Biochemist: The target is a DUF1652 domain-containing protein from Pseudomonas: MFLSALELRNIIESSFLPKRCQCTLTPELSMTVKVFGDHQTDQVDLLVSGIDASHLNGCREINDLIAGLRSDLAQQTSAHHYAPRSKAG

The starting antibody Fv, numbered sequentially along each chain, is: VH: QVQLLESGGGLVQPGRSLRLSCAASGFTISKYAMHWVRQPPGKGLEWVSGSDWDGSIIVYADSVKGRFTISRDSAKNSLHLQMNSLRVEDTALYYCAKMPWPSGYGPVIRRDEFIWGQGTMVTVSS VL: AIRMTQSPSSLSASVGDRVTITCRASQSVYEVLNWYQQKPGKAPNLLIYAASSLESGVPSRFSGSGSGTDFTLTISSLQPEDFATYYCQQLYDGPFTFGGGTKVEIK

Co-folded model of the target and the binder:
Amino acid sequence: MFLSALELRNIIESSFLPKRCQCTLTPELSMTVKVFGDHQTDQVDLLVSGIDASHLNGCREINDLIAGLRSDLAQQTSAHHYAPRSKAG
Amino acid sequence: QVQLLESGGGLVQPGRSLRLSCAASGFTISKYAMHWVRQPPGKGLEWVSGSDWDGSIIVYADSVKGRFTISRDSAKNSLHLQMNSLRVEDTALYYCAKMPWPSGYGPVIRRDEFIWGQGTMVTVSS
Amino acid sequence: AIRMTQSPSSLSASVGDRVTITCRASQSVYEVLNWYQQKPGKAPNLLIYAASSLESGVPSRFSGSGSGTDFTLTISSLQPEDFATYYCQQLYDGPFTFGGGTKVEIK
């Protein structure tokens, strides 16, 4: 499946409508997602950064990400736990 | 009212142990990541330790790893810090805090996820 | 651990001055960076979260900018109540380290 950076961003951003969402993607395929508040403010309700987009190569992976981001937005506990990164970097 | 209240500080000799407690009211700690942050007198903030909501992932600052243990008590709605092998440089005001915790997809910040206690003082001297 | 370098460590300024405080991370923390204000004898208060978002009730004279490794907190017109110590903190990866702090003093 070939998705351009623009197509991937549009899929993620449209998944949060009617909430405004900004998705940015670096050339290194690192993604940041911002979801804003309902009252047309610049207040950020959710920021998730450092998402590895190199593995977003199918509908399942993209849907799993969107579900995880929705869970984070709703402040629900998640079984998809953070793993501390290596100190080397 | 949402509140964090630390206790258990005091004066201890180097090499001894101390157990800090942090009582939460107005919210259930088992739903949130919790942290310990310390501040030596007249100095800056230093992050000490944190635990995700169910205690499955725990992180320590290098300066305390192996000596300090963070834990939760769901029944008492409290956070604890067991401090062993105390050193003079552990002298600080210890804050309990509710702060964001990364998810499996990446680091996360949500609005309204920040609460601090007023701190409990730990003094380590001979 | 990600090292946070904050500068200056202290500064003296007058009411009405524009104040700029910087924070640099030893590796990218993206936008996962907060700014706190702390007055003597009090717990820190959140000013800015997610690099540039104002916390509720924070005056609009405060602003944050930056991403990656370089971040700036700006006070556009310093007020008497702004004399305090300011800290940055990354929440990207544990340990979730703070900067060394910047004490803003009356001139």

Structural biologist: Every structure and binding outcome here comes from computation, not experiment.

Biochemist: What does light-chain Y30D, in CDR-L1, do?

Structural biologist: Predicted binding is improved. The tyrosine lies against target S30, S49 and G50, hydrogen-bonding to S30. Aspartate bonds to target S49 instead, so a short acceptor may suit this polar patch of strand. This design becomes the template, the running best that receives further edits.

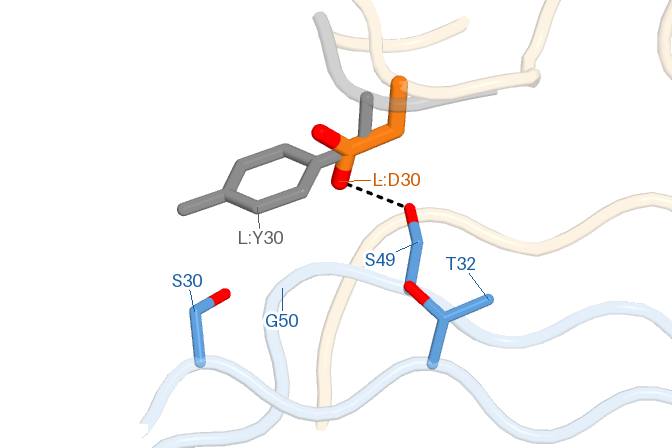
Light-chain Y30D, with the old side chain gray, the new one orange, and target S30, T32, S49 and G50 blue. The close-ups each come from a single predicted structure, whose polar contacts are dashed; only those that persist from model to model count as bonds in the text.

Biochemist: And heavy-chain P107I, in CDR-H3?

Structural biologist: The modelled interaction gets much weaker. Isoleucine keeps the backbone hydrogen bond to target S49 and adds packing there, but the antibody repositions. Heavy-chain D52 and S56 lose their bonds to target H81, and heavy-chain W53 leaves target T77, which may outweigh the local gain.

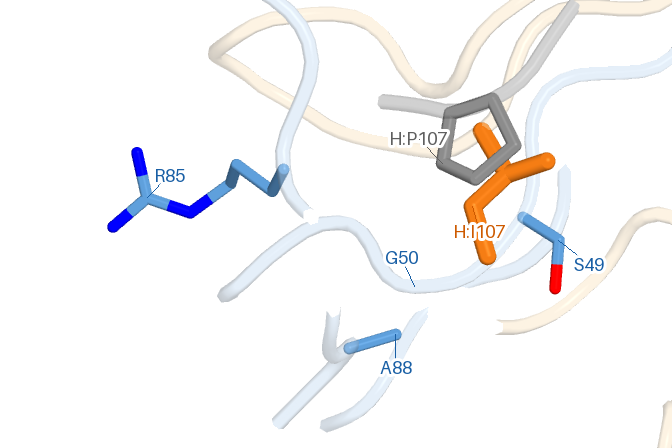
Heavy-chain P107I beside target S49, G50, R85 and A88.

Biochemist: What about heavy-chain G106V with light-chain Y92R, in CDR-L3?

Structural biologist: The pair underperforms in silico. Valine reaches target Y82, while arginine trades the tyrosine's contacts with target R85 for a hydrogen bond to target S49. The binder moves, losing bonds to target H81 and the contact between heavy-chain W101 and target Y82. Neither edit can be blamed alone.

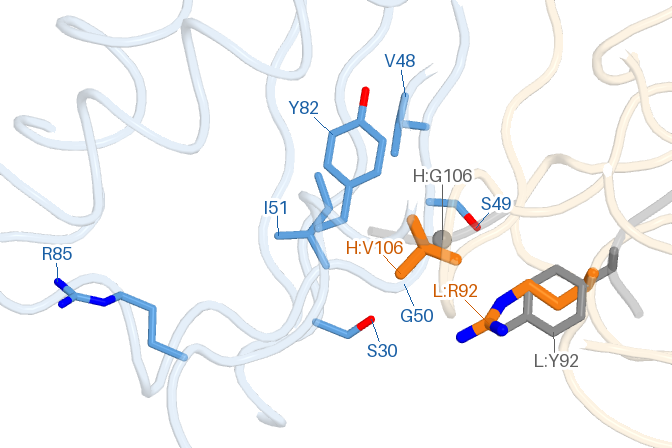
Heavy-chain G106V and light-chain Y92R near target S49, Y82 and R85.

Biochemist: How does heavy-chain R111Y, further along CDR-H3, fare?

Structural biologist: Predicted binding is reduced. Tyrosine preserves the packing against target Q43 and D45 and the backbone bond to D45. It gives up the salt bridge to D45 and the hydrogen bond to Q43, suggesting that positive charge matters beside this acidic residue. Arginine stays.

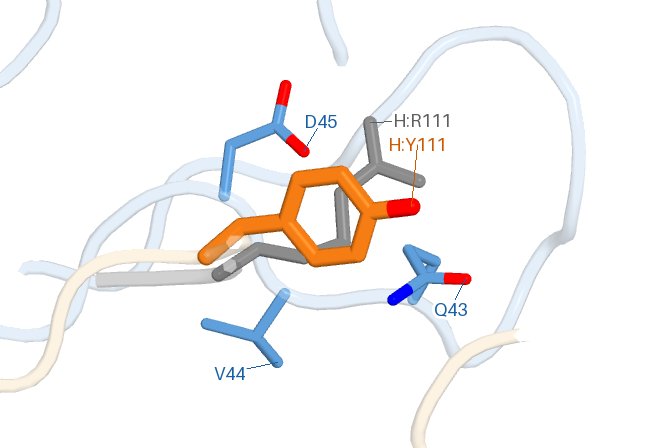
Heavy-chain R111Y with target Q43, V44 and D45.

Biochemist: Suppose heavy-chain Y105G and G106V come together?

Structural biologist: They outperform the template in silico, and both carry forward. Removing the tyrosine sacrifices contacts with target D64, L65 and G68, but in a rearranged complex valine rests against target Y82 and P84. Heavy-chain S103 also meets target Y82, and light-chain D30 forms a salt bridge with target R85. Glycine may give the loop freedom to seat the valine, though neither edit is tested alone.

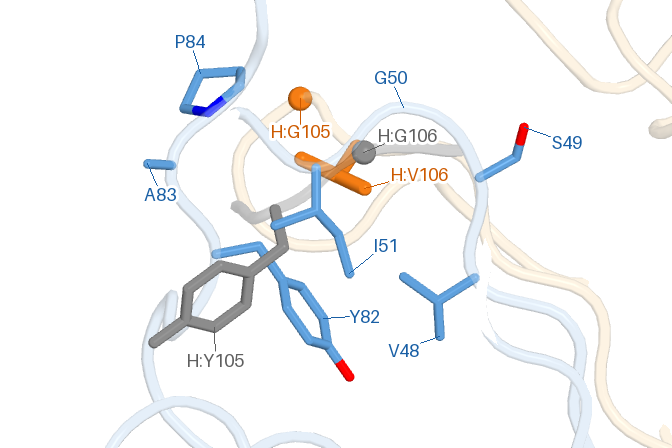
Heavy-chain Y105G and G106V near target Y82, A83 and P84, with the old binder laid onto the new pose.

Biochemist: What happens with heavy-chain S103G, V106P, P107Y and V108I, all in CDR-H3?

Structural biologist: Predicted binding is greatly reduced. Heavy-chain positions 103 and 106 both let go of target Y82, although Y107 keeps the backbone bond to target S49 and I108 still meets target V48. The antibody settles differently, and light-chain D30 and E31 lose their salt bridges to target R85 and K34.

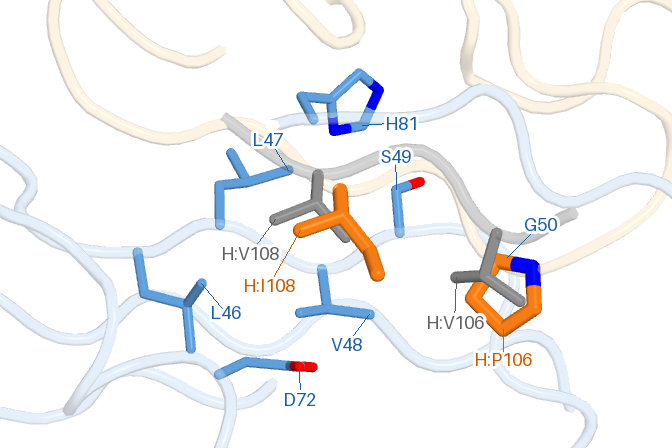
Heavy-chain V106P and V108I near target V48, S49, G50 and D72.

Biochemist: And heavy-chain W53S and I57T in CDR-H2, plus S103G and E113A in CDR-H3?

Structural biologist: This set underperforms by a wide margin in silico. Heavy-chain I57 and E113 have no lasting target contacts to lose, but shrinking W53 and S103 removes packing against target T77 and Y82, respectively. Salt bridges to target D72 and R85 also disappear, so the cost may be partly indirect.

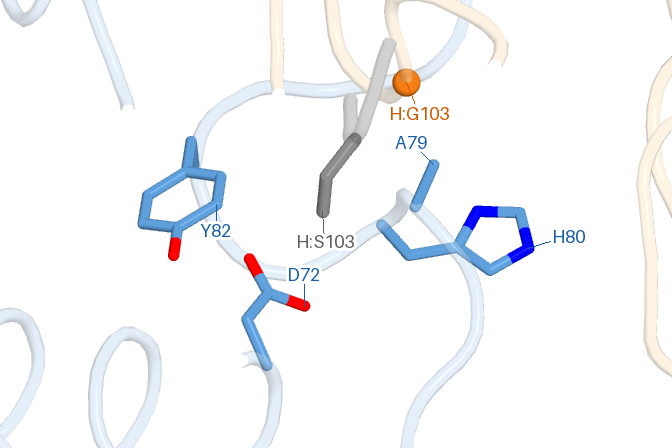
Heavy-chain S103G with target D72, A79, H80 and Y82.

Biochemist: This round combines heavy-chain S103T and V106N with light-chain D30F and E55S. What follows?

Structural biologist: A much weaker modelled interaction. Asparagine stays against target Y82 and adds bonds to the backbone of target S49 and G50, but threonine loses the serine's Y82 contact. Phenylalanine cannot reproduce the aspartate's hydrogen bond to target S49 or its salt bridge to R85, a plausible cost. Light-chain position 55 only grazes target Q43 either way.

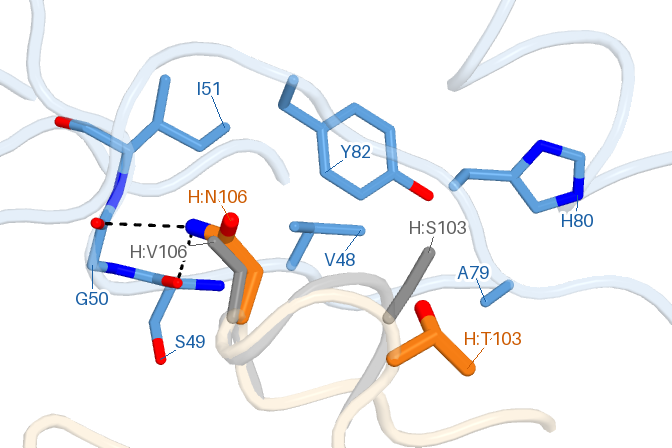
Heavy-chain V106N and S103T near target S49, G50, H80 and Y82.

Biochemist: What of heavy-chain K31D and P107I with light-chain Y92R and G94L?

Structural biologist: The modelled interaction gets stronger, and all four edits enter the template. Arginine leaves target R85, the tyrosine's partner, and bonds to both the side chain and backbone of target S49. Isoleucine retains its own backbone bond there. Heavy-chain D31, in CDR-H1, largely withdraws from target T77, and light-chain L94 makes no persistent contact. Nearby, heavy-chain V106 gains target I51 while losing P84, and heavy-chain V108 and R110 add contacts with target D72. P107I and Y92R both appear in earlier losing designs, so their value probably depends on their surroundings.

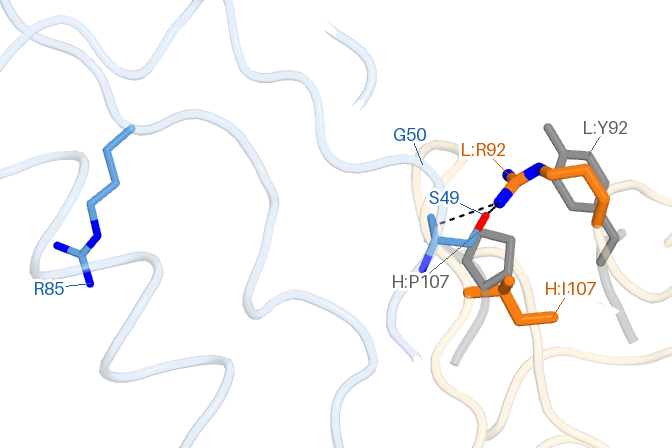
Heavy-chain P107I and light-chain Y92R with target S49, G50 and R85.

Biochemist: How about heavy-chain G105L with light-chain D30V, E31M and Y49N?

Structural biologist: Predicted binding is sharply reduced. The complex cannot be modelled reliably, so the new contacts are unknown. In the template, light-chain D30 bonds to target T32 and S49, light-chain E31 pairs with target K34, and light-chain Y49 bonds to target Q43 and V44. Replacing so many polar partners at once may be too costly.

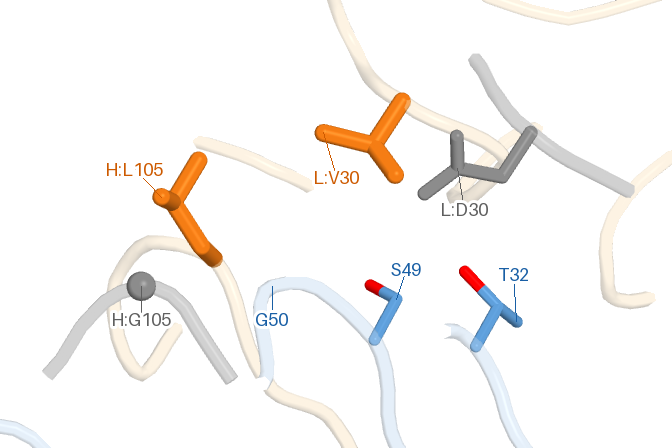
Heavy-chain G105L and light-chain D30V with target T32, S49 and G50.

Biochemist: And heavy-chain G105M with the light-chain framework edit Y49P?

Structural biologist: That design underperforms in silico. Methionine, like glycine, only skims target S49 and G50. Proline loses the tyrosine's hydrogen bonds to target Q43 and the V44 backbone, and light-chain L54 loses its bond to target Q43 too. A loosened hold on this target loop is the likelier explanation.

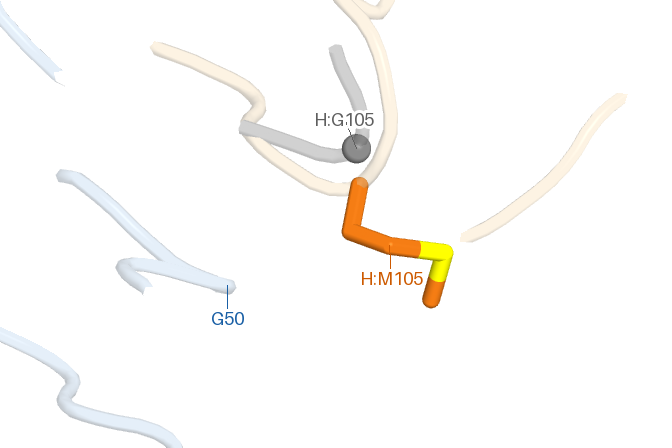
Heavy-chain G105M beside target G50.

Biochemist: What comes of heavy-chain W53R, G105Y and V106I with light-chain R92L?

Structural biologist: The modelled interaction gets far weaker, despite added contacts. The new arginine bonds to the backbone of target T77, tyrosine meets target K87, and isoleucine spreads over target G50, I51, Y82 and P84. Leucine, however, cannot make the hydrogen bonds from light-chain R92 to target S49, and the extra packing apparently does not compensate.

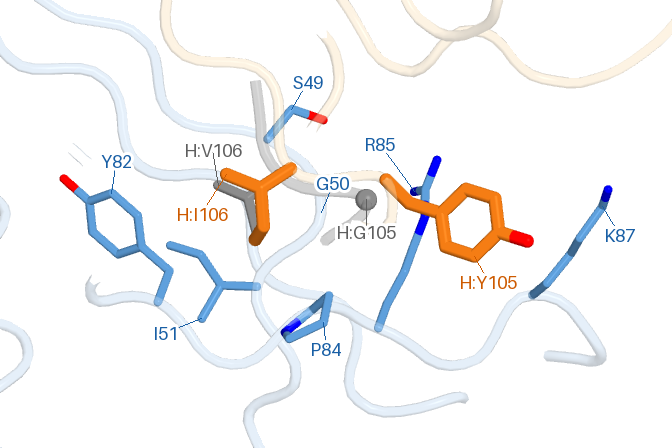
Heavy-chain V106I and G105Y near target I51, Y82, P84 and K87.

Biochemist: Take four consecutive heavy-chain edits: G105S, V106L, I107Y and V108I. How do they do?

Structural biologist: They underperform heavily in silico. Tyrosine keeps the backbone bond to target S49 and serine remains peripheral, but leucine exchanges target Y82 for G50, and isoleucine loses target D72. As the binder reorients, light-chain bonds to target Q43 and V44 break. This stretch may not accommodate so much added bulk.

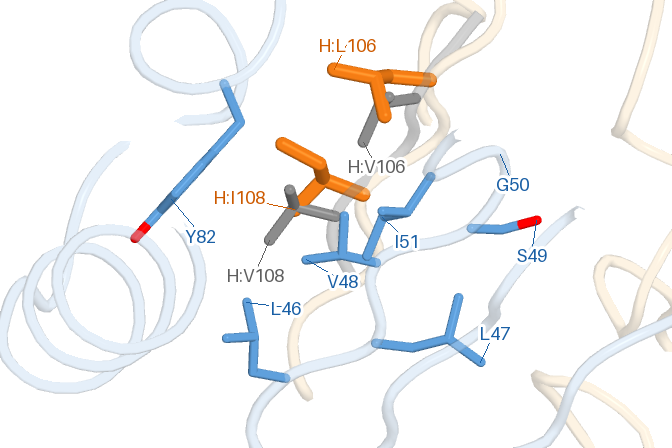
Heavy-chain V108I and V106L near target V48, G50, I51 and Y82.

Biochemist: What about heavy-chain S103L and V106I, with light-chain S52M and L54E in CDR-L2?

Structural biologist: Predicted binding is essentially unchanged, so the template stands. Leucine gains packing against target H80, and methionine against target F36 and D42. Isoleucine holds target Y82 but not I51, and light-chain Y49 loses its bond to target Q43. Glutamate preserves a bond to Q43 because it runs through the binder's backbone. Gains and losses may cancel.

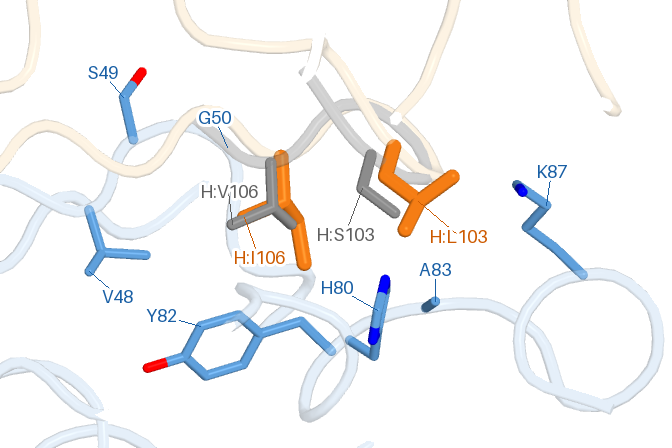
Heavy-chain V106I and S103L near target V48, H80 and Y82.

Biochemist: And heavy-chain G105Y with light-chain R92L, as a pair?

Structural biologist: Predicted binding is greatly reduced. Tyrosine again reaches target K87, leucine again forfeits the bonds to target S49, and heavy-chain V106 slides from target I51 to P84. These two edits suffice for a large loss, though their shares cannot be separated.

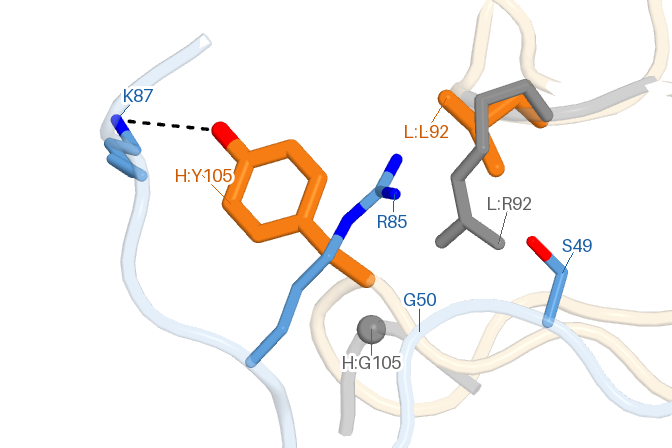
Heavy-chain G105Y and light-chain R92L with target S49, G50, R85 and K87.

Biochemist: What if heavy-chain S103G accompanies light-chain R92Y?

Structural biologist: The modelled interaction becomes much weaker. The serine only brushes target H80, so glycine removes little direct contact, though it could loosen the loop. The restored tyrosine finds no stable partner in place of the arginine's bonds to target S49. Heavy-chain V106 also leaves target I51, and light-chain A50 leaves target L47.

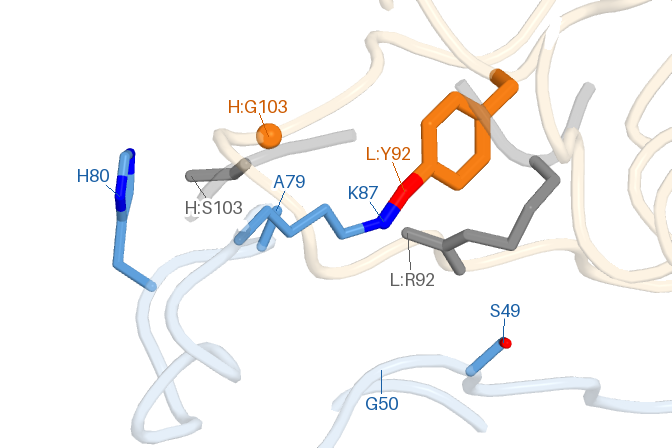
Light-chain R92Y and heavy-chain S103G near target S49, G50 and H80.

Biochemist: And heavy-chain I107F with light-chain R92Y?

Structural biologist: In silico, it underperforms severely. Phenylalanine maintains the backbone bond to target S49, but the arginine's bonds are gone. The binder shifts, with heavy-chain V106 losing target I51 and heavy-chain V108 losing target D72. Every replacement of light-chain R92 comes with a large loss, which suggests it matters, although another edit is always present.

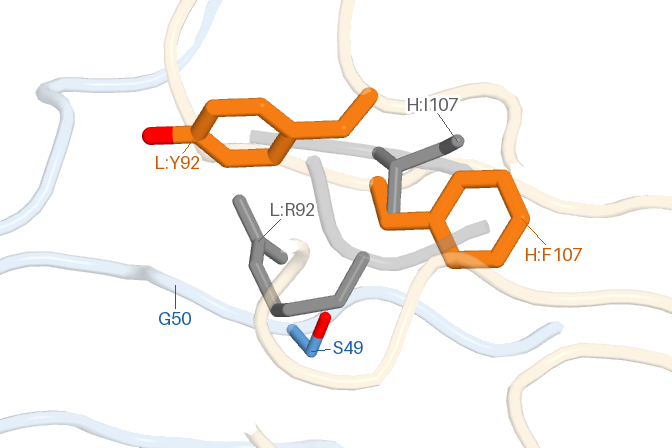
Heavy-chain I107F and light-chain R92Y with target S49 and G50.

Biochemist: Which design is best overall?

Structural biologist: The template from round nine, which carries heavy-chain K31D, Y105G, G106V and P107I with light-chain Y30D, Y92R and G94L. Its predicted binding is greatly improved over the start, and its interface is modelled with confidence. Its sequence is: VH: QVQLLESGGGLVQPGRSLRLSCAASGFTISDYAMHWVRQPPGKGLEWVSGSDWDGSIIVYADSVKGRFTISRDSAKNSLHLQMNSLRVEDTALYYCAKMPWPSGGVIVIRRDEFIWGQGTMVTVSS VL: AIRMTQSPSSLSASVGDRVTITCRASQSVDEVLNWYQQKPGKAPNLLIYAASSLESGVPSRFSGSGSGTDFTLTISSLQPEDFATYYCQQLRDLPFTFGGGTKVEIK

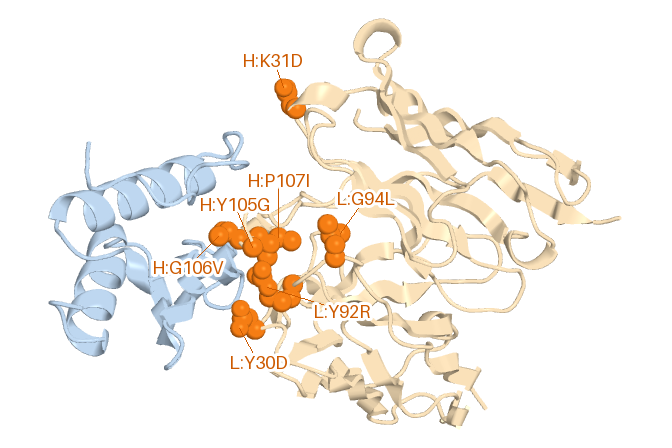
The whole final complex, with the target pale blue, the binder pale orange, and side chains that differ from the start as orange spheres.

Biochemist: So what does this target want from a binder?

Structural biologist: The predictions favor a CDR-H3 that runs along the target strand, with heavy-chain I107 and I109 bonding backbone to backbone with target S49 and L47. Glycine at heavy-chain 105 and compact hydrophobic residues at 106 and 108 suit the surface around target V48, I51 and Y82. Heavy-chain R110 and R111 supply positive charge for target D72 and D45.

On the light-chain side, they favor polar partners: D30 for target T32 and S49, E31 for target K34, Y49 for target Q43 and V44, and R92 for target S49. They disfavor designs that trade those hydrogen bonds and salt bridges for hydrophobic bulk. Glycine at heavy-chain 103 and aromatic rings at 107 also look best avoided, though both are seen only alongside other edits.